The target is a cyclic nucleotide-binding domain-containing protein from Bacteroidota. The site we are looking at is mostly loops and strands, with exposed hydrophobic side chains among polar and charged ones.

Here is the target's sequence: MNKNLLKENILKNVEISNADMNKICDHFEPYTVQKGEFLLTQGSICKFEGFVLEGCFRVFTLDKKGNENTLYFAAKDWWLMDLDSFMNQTPSDLNMQALENSKVLMIDKSNKQFLYEQLPVVEKLFRIMSQKSIAAWQRRVVRNHSLTAKERYQYFIDTYSEIASKLTDRQISSYLGITHEFLSKIKKKKE

And here is our starting design, a helical minibinder of 64 residues: DRLEELRQELIANGVSPHQAALQVKLVVRGKADGGGSPEEAERRAVRQLERNVALAARHRRRAQ

This is the structural model for those sequences.
Amino acid sequence: MNKNLLKENILKNVEISNADMNKICDHFEPYTVQKGEFLLTQGSICKFEGFVLEGCFRVFTLDKKGNENTLYFAAKDWWLMDLDSFMNQTPSDLNMQALENSKVLMIDKSNKQFLYEQLPVVEKLFRIMSQKSIAAWQRRVVRNHSLTAKERYQYFIDTYSEIASKLTDRQISSYLGITHEFLSKIKKKKE
Amino acid sequence: DRLEELRQELIANGVSPHQAALQVKLVVRGKADGGGSPEEAERRAVRQLERNVALAARHRRRAQ
């Protein structure tokens, strides 16, 4: 199986020897996921951190009324996990569903801990990735407070055009925190 | 039916009744999201919950 995409992703974050890179990648196991299948469901423990090689996932929660609230989408070159559930081994609040046939590289907690213990660069790698993730979430929160729904829709389409082409309007509206009807209105008035 | 049996097994293995109900609702909704025949969709839903039960059982044993 070709792990070049994972290697390229890691190199965006740290300088690393070929030996250390190979040791990291050797602890990731491949999984094929069928369209509609879930890698994680609410109430289950997240046993993995994943990296998407192919396909697309929707990460969402069901509230007590059964409404879906989409947190984000993960496609090729994205990391995929519930960090809180994975770190604490507690029930997840998240669902991760494949929107198309997908391939994911996965590492479990024990193997990740082993890498932390053996390779100092791994701690730097995940610290940097975590900082980038926090910054990205902060920017999203700022957009939610400062932009209109129309502006957030346009930002999503412009920034994630490839992912957006794979989504239904219901899924996009869930991500934006608006009704499907309101999204339809926004799309018709696009200038 | 098999999905109801699996819901009860989730609860027996420490999943809250609320979370177990959500997992069943999730896999029932997901049947329409995947490809294949209705029978294949049903098998996927059942297999998903069976996997979830197994994970819950393993987690409960480790917590004890």

The binder lays its second helix across target Phe38, Phe60 and Leu62, while its third helix follows the target loop from Phe38 to Lys47. Every structure and binding effect here is computed, not measured. We compare each mutant with the current lead, the best design up to that point.

## Mutant 1

We begin with H18Q+R44S, which comes out behind in the prediction. Binder His18, on helix 2, rests against target Lys64, while Arg44, on helix 3, only grazes target Gln34 and Lys35. The mutant has no reliable placement, and we cannot tell which change is responsible.

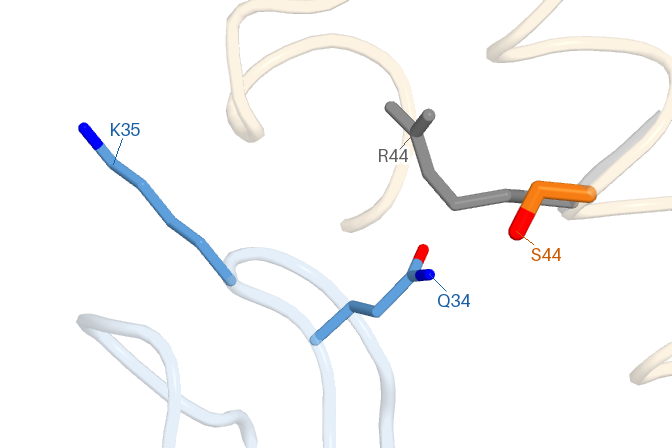
R44S is laid onto the starting pose near target Gln34 and Lys35, with the old side chain gray, the new one orange and target residues blue. The close-ups each come from a single predicted structure, whose polar contacts are dashed; a bond that most other predictions lack is treated as absent in the text.

## Mutant 2

With L26Y+R29W, the modelled interface deteriorates. On helix 2, Leu26 sits among target Phe38, Thr41, Phe60, Leu62 and Asn95. Binder Arg29 forms a salt bridge with target Glu68 and a hydrogen bond to the Gly66 backbone. No convincing pose emerges with the two aromatics, perhaps because of their bulk or the lost charge.

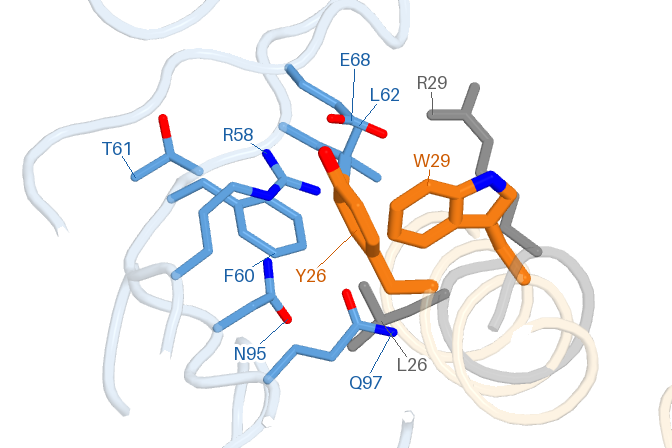
L26Y+R29W is shown with target residues including Phe60, Leu62, Glu68 and Asn95.

## Mutant 3

L26V+K31M is strongly favored by the calculation. The smaller Val26 keeps target Phe60, Leu62 and Asn95. Further along helix 2, Met31 reaches target Gly36 and Phe38, where lysine had no steady partner.

The neighbours adjust too. Binder Gln23 gains a hydrogen bond to target Thr41, and binder Lys25 and Val27 meet target Leu62 and Phe38 respectively, although hydrogen bonds to target Gly43 and Gln97 disappear. The helix may sit better on the hydrophobic patch, but neither change can take sole credit. We carry both forward.

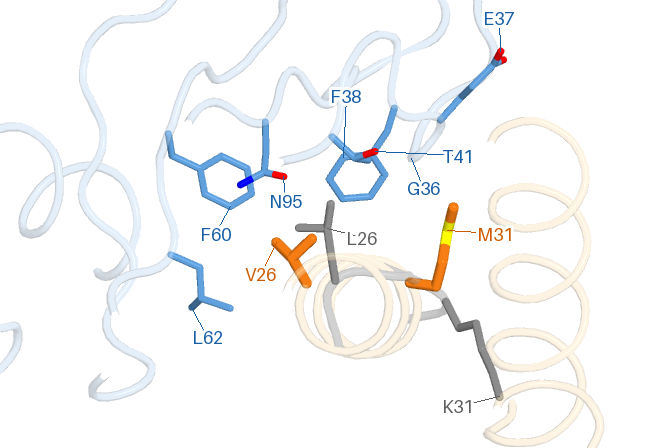
L26V+K31M appears with target residues including Gly36, Phe38, Phe60 and Leu62.

## Mutant 4

H18R underperforms badly in silico. The binder's histidine lies against target Lys64, whereas arginine finds no lasting contact. A positive side chain plausibly makes a poor neighbour for that lysine.

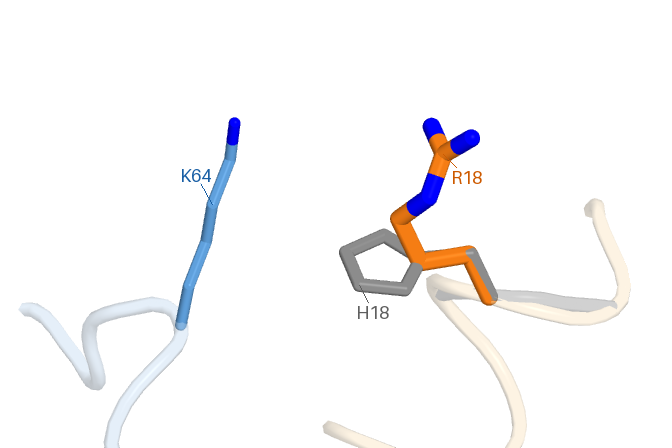
H18R is shown beside target Lys64.

## Mutant 5

Next is Q19N+R29Q, predicted to be very damaging. In the current lead, Gln19 touches target Gly43, and Arg29 holds target Gly66 and Glu68. The mutant cannot be placed with confidence. Both side chains get shorter and one loses its charge, so reach or electrostatics could be at fault.

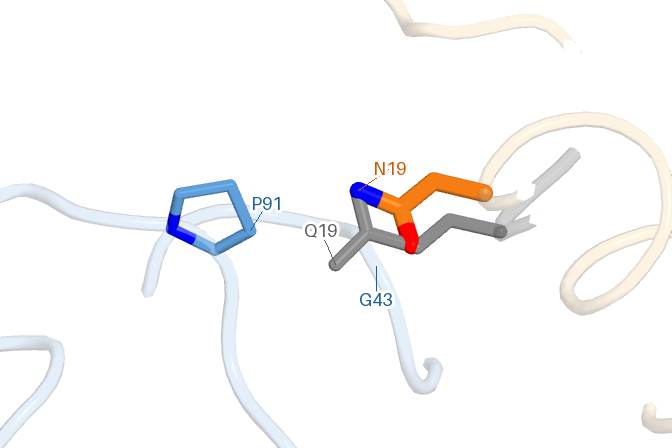
Q19N is shown near target Gly43 and Pro91.

## Mutant 6

V27Y+L55W comes out far behind in the prediction. Binder Val27 leans on target Phe38, while Leu55, on helix 3, skims target Ile45 and Lys47. Large rings may crowd these spots, though we have no trustworthy pose to check.

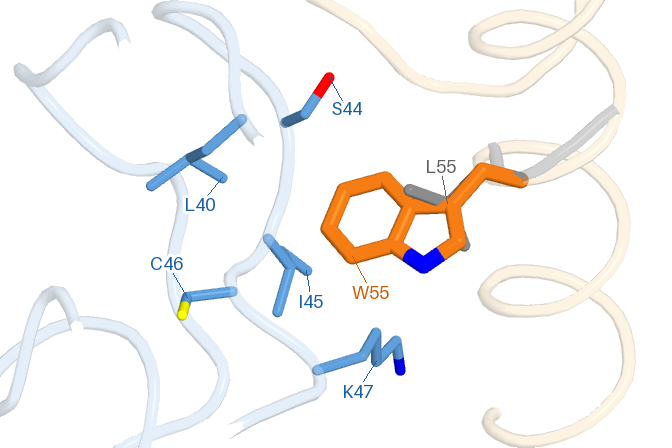
L55W is laid onto the current lead's pose near target Ser44, Ile45 and Lys47.

## Mutant 7

What about L55V? It is disfavored by the calculation. The binder's leucine only brushes target Ile45 and Lys47, and valine loses even that. Valine's weaker preference for helices may also contribute.

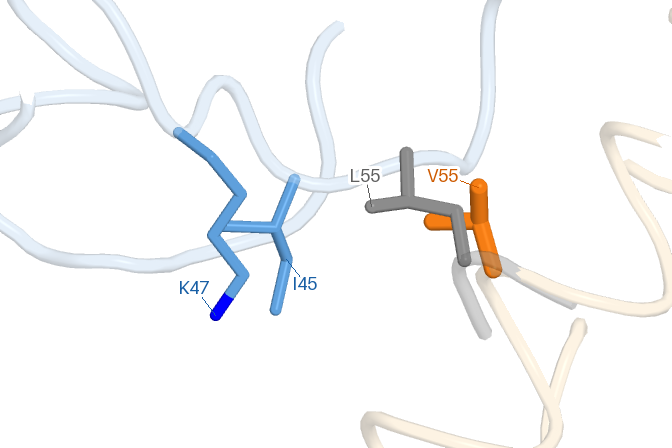
L55V appears with target Ile45 and Lys47.

## Mutant 8

With R29Y, the modelled interface deteriorates sharply. Tyrosine still touches target Glu68, but the salt bridge and the bond to the Gly66 backbone are gone. Binder Gln23 also loses its hydrogen bonds to target Thr41 and Gln42. This single change suggests that the arginine helps position the whole helix.

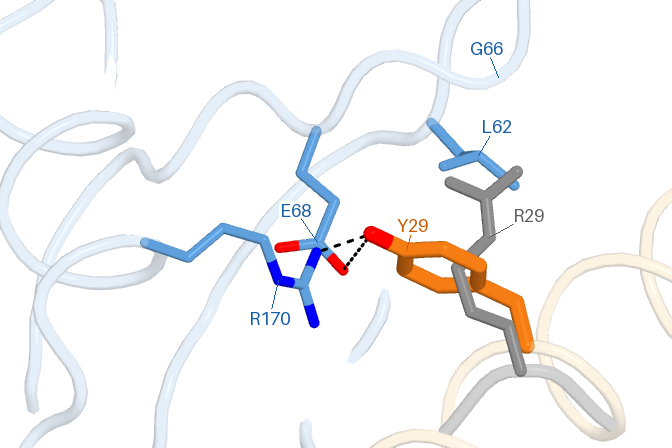
R29Y is shown among target Leu62, Gly66, Glu68 and Arg170.

## Mutant 9

V15E+G30N is heavily disfavored by the calculation. Val15, in a binder loop, hardly reaches target Gly43, while Gly30, in helix 2, makes a backbone hydrogen bond to target Gln97. The mutant yields no dependable pose, and this pair alone cannot separate the two effects.

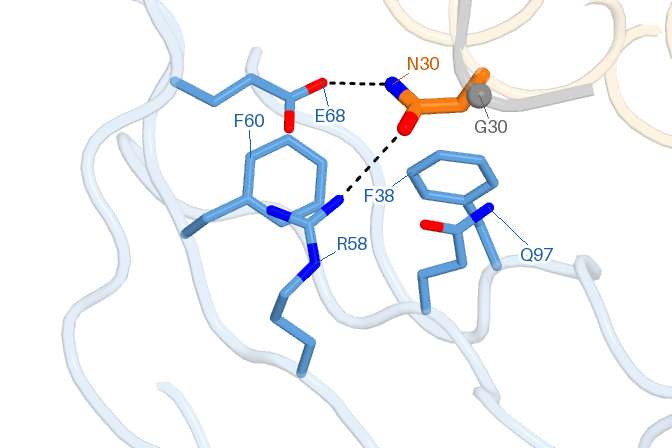
G30N is shown with target Phe38, Arg58, Phe60, Glu68 and Gln97.

## Mutant 10

Now take G30N alone: it too falls far behind in the prediction. Again there is no reliable pose, so this change is sufficient by itself. Glycine probably lets the binder's backbone approach target Gln97 more closely than asparagine allows.

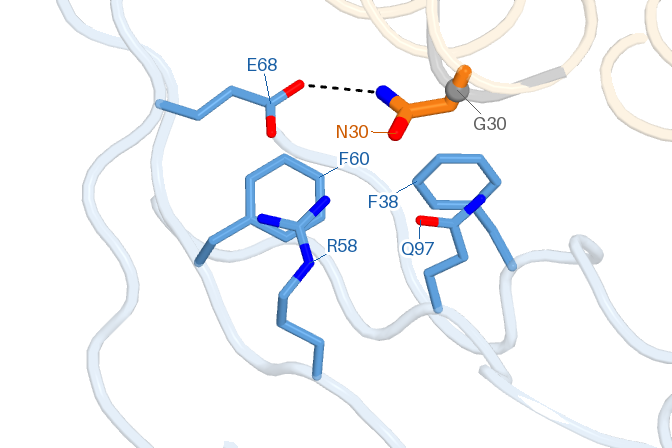
The single change G30N appears near target residues including Phe38, Phe60 and Gln97.

## Mutant 11

G34A outperforms the current lead in silico. Glycine, at the end of helix 2, has no steady contact. Alanine lightly touches target Lys35 and Gly36, while binder Met31 slips off target Phe38. Those contacts hardly explain the gain, which may come from alanine steadying the helix. We keep the change.

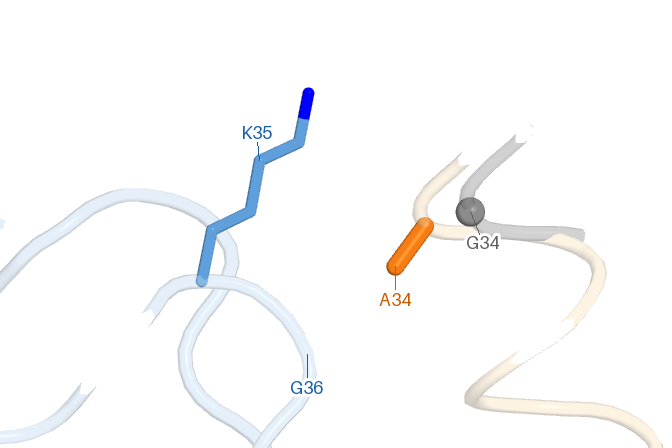
G34A is shown beside target Lys35 and Gly36.

## Mutant 12

Q19S+V26N is predicted to be severely damaging. Binder Ser19 gives up glutamine's contact with target Gln42 but bonds to the Gly43 backbone. Binder Asn26 hydrogen-bonds to target Gln42 and Asn95, yet abandons valine's packing against Phe38 and Phe60. Meanwhile, binder Gln23 loses its bonds to target Thr41 and Gln42. The new hydrogen bonds apparently cannot repay those losses.

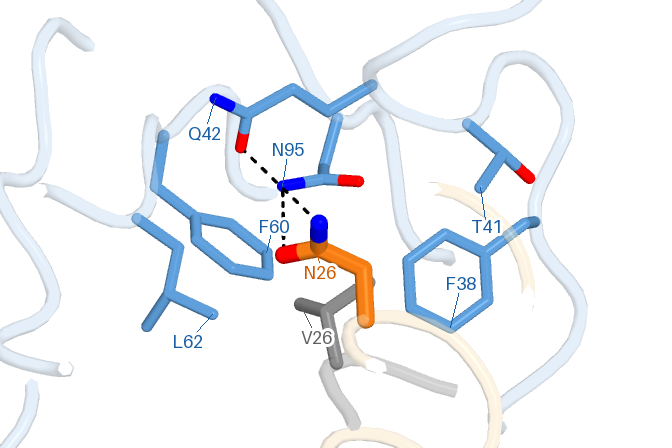
V26N appears with target residues including Phe38, Gln42, Phe60 and Asn95.

## Mutant 13

Q23R+H59W underperforms by a wide margin in silico. Binder Gln23 hydrogen-bonds to target Thr41, Ser44 and the Gln42 backbone. His59, on helix 3, lies against target Ile45 and bonds to Lys47. The larger replacements may not fit these polar arrangements, but the mutant's placement is too uncertain to say.

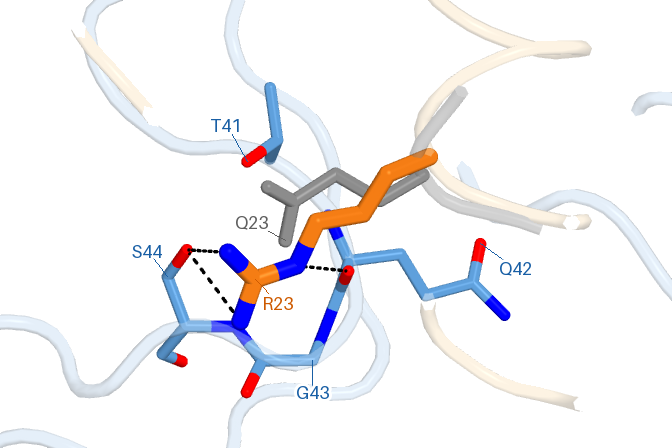
Q23R is shown with target Thr41, Gln42, Gly43 and Ser44.

## Mutant 14

For N52L+H59Q, the modelled interface deteriorates greatly. On helix 3, Leu52 touches target Thr41 but cannot make asparagine's hydrogen bond to it. Binder Gln59 barely reaches target Ile45 and Lys47, and binder Gln23 loses its packing against target Thr41. Either change could loosen the hold on this loop.

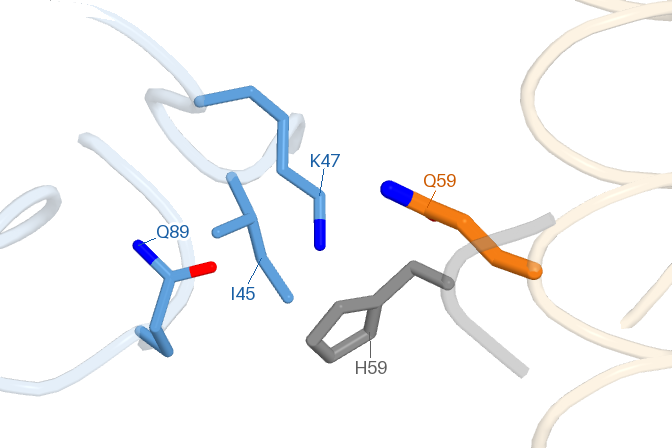
H59Q appears near target Ile45, Lys47 and Gln89.

## Mutant 15

L22I+R62E comes out ahead in the prediction. On helix 2, Ile22 keeps leucine's contact with target Leu62 and adds Gln42. On helix 3, Arg62 puts a positive charge beside target Lys47, and glutamate turns that likely repulsion into a salt bridge. The charge reversal is an appealing explanation, but it is not tested alone. Both changes join the current lead.

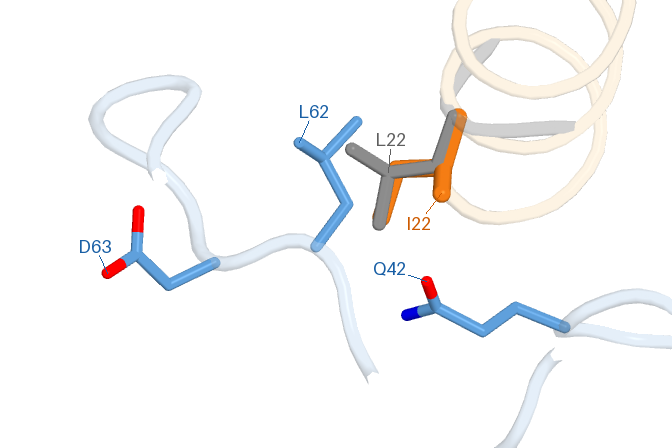
L22I is shown with target Gln42, Leu62 and Asp63.

## Mutant 16

I22V is predicted to be tolerated, with essentially no difference. Valine touches the same target residues, Gln42 and Leu62, so isoleucine's extra carbon seems dispensable. The current lead keeps Ile22.

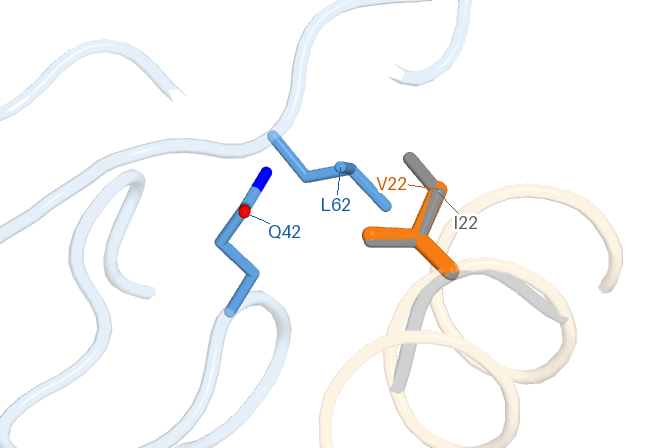
I22V appears beside target Gln42 and Leu62.

## Mutant 17

The calculation strongly disfavors H18Y+V27N. Binder Tyr18 rests on target Lys64, which histidine now only grazes, and binder Asn27 still meets target Phe38. However, binder Gln23 loses its bond to target Thr41. Replacing valine with a polar amide against a phenyl ring may be costly, though the tyrosine could share the blame.

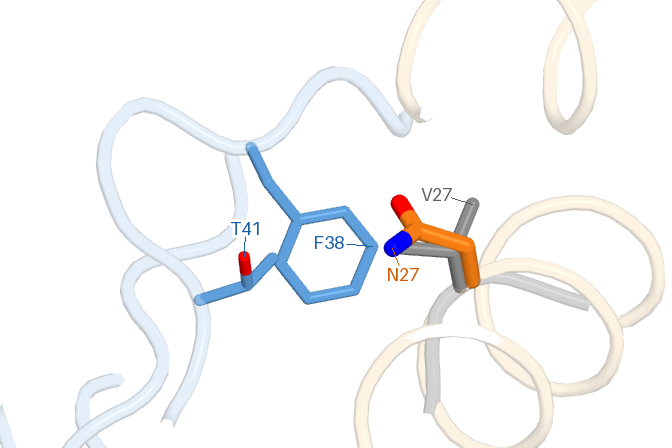
V27N is shown near target Phe38 and Thr41.

## Mutant 18

Q23M+A34R lands far behind in the prediction. Binder Met23 merely touches target Gly43, giving up glutamine's hydrogen bonds to that loop. Binder Arg34 gains packing and a bond to the backbone of target Lys35, but binder Asp33 loses a salt bridge with target Arg170. The missing glutamine network is a plausible cause, although the changes are not separated.

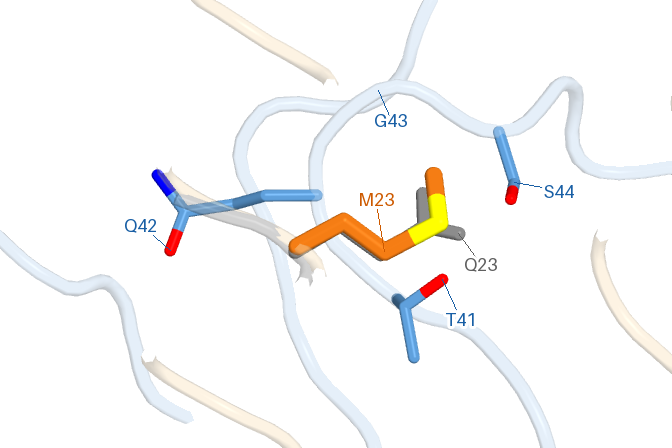
Q23M appears with target Thr41, Gln42, Gly43 and Ser44.

## What the predictions favor

The best design overall carries L22I+L26V+K31M+G34A+R62E. It comes out far ahead of the start in the prediction, with a confidently modelled interface.

Here is its sequence: DRLEELRQELIANGVSPHQAAIQVKVVVRGMADAGGSPEEAERRAVRQLERNVALAARHRREAQ

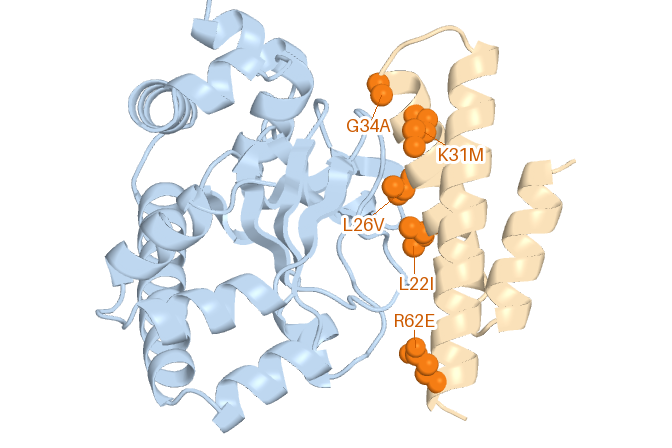
The whole final complex has the target in pale blue and the binder in pale orange, with side chains that differ from the start as orange spheres.

So what does this target want? Over its Phe38, Phe60 and Leu62 patch, the predictions favor compact hydrophobic side chains on binder helix 2: valine at 26 and 27, and isoleucine or valine at 22. Further along, they favor glycine at 30, alanine at 34 and methionine at 31, the last tested only together with Val26.

Around that patch, they favor matched polar partners. Binder Gln23 and Asn52 hydrogen-bond to the target loop around Thr41, binder Arg29 pairs with target Glu68, and binder His59 and Glu62 engage target Lys47. At the edges, binder His18 and Leu55 are worth keeping despite their light contacts.

Single changes argue against arginine at binder position 18, tyrosine at 29, asparagine at 30 and valine at 55. Paired changes warn, less directly, against bulky or polar residues at 26 and 27, and against giving up the hydrogen bonds of Gln23, Asn52 and His59.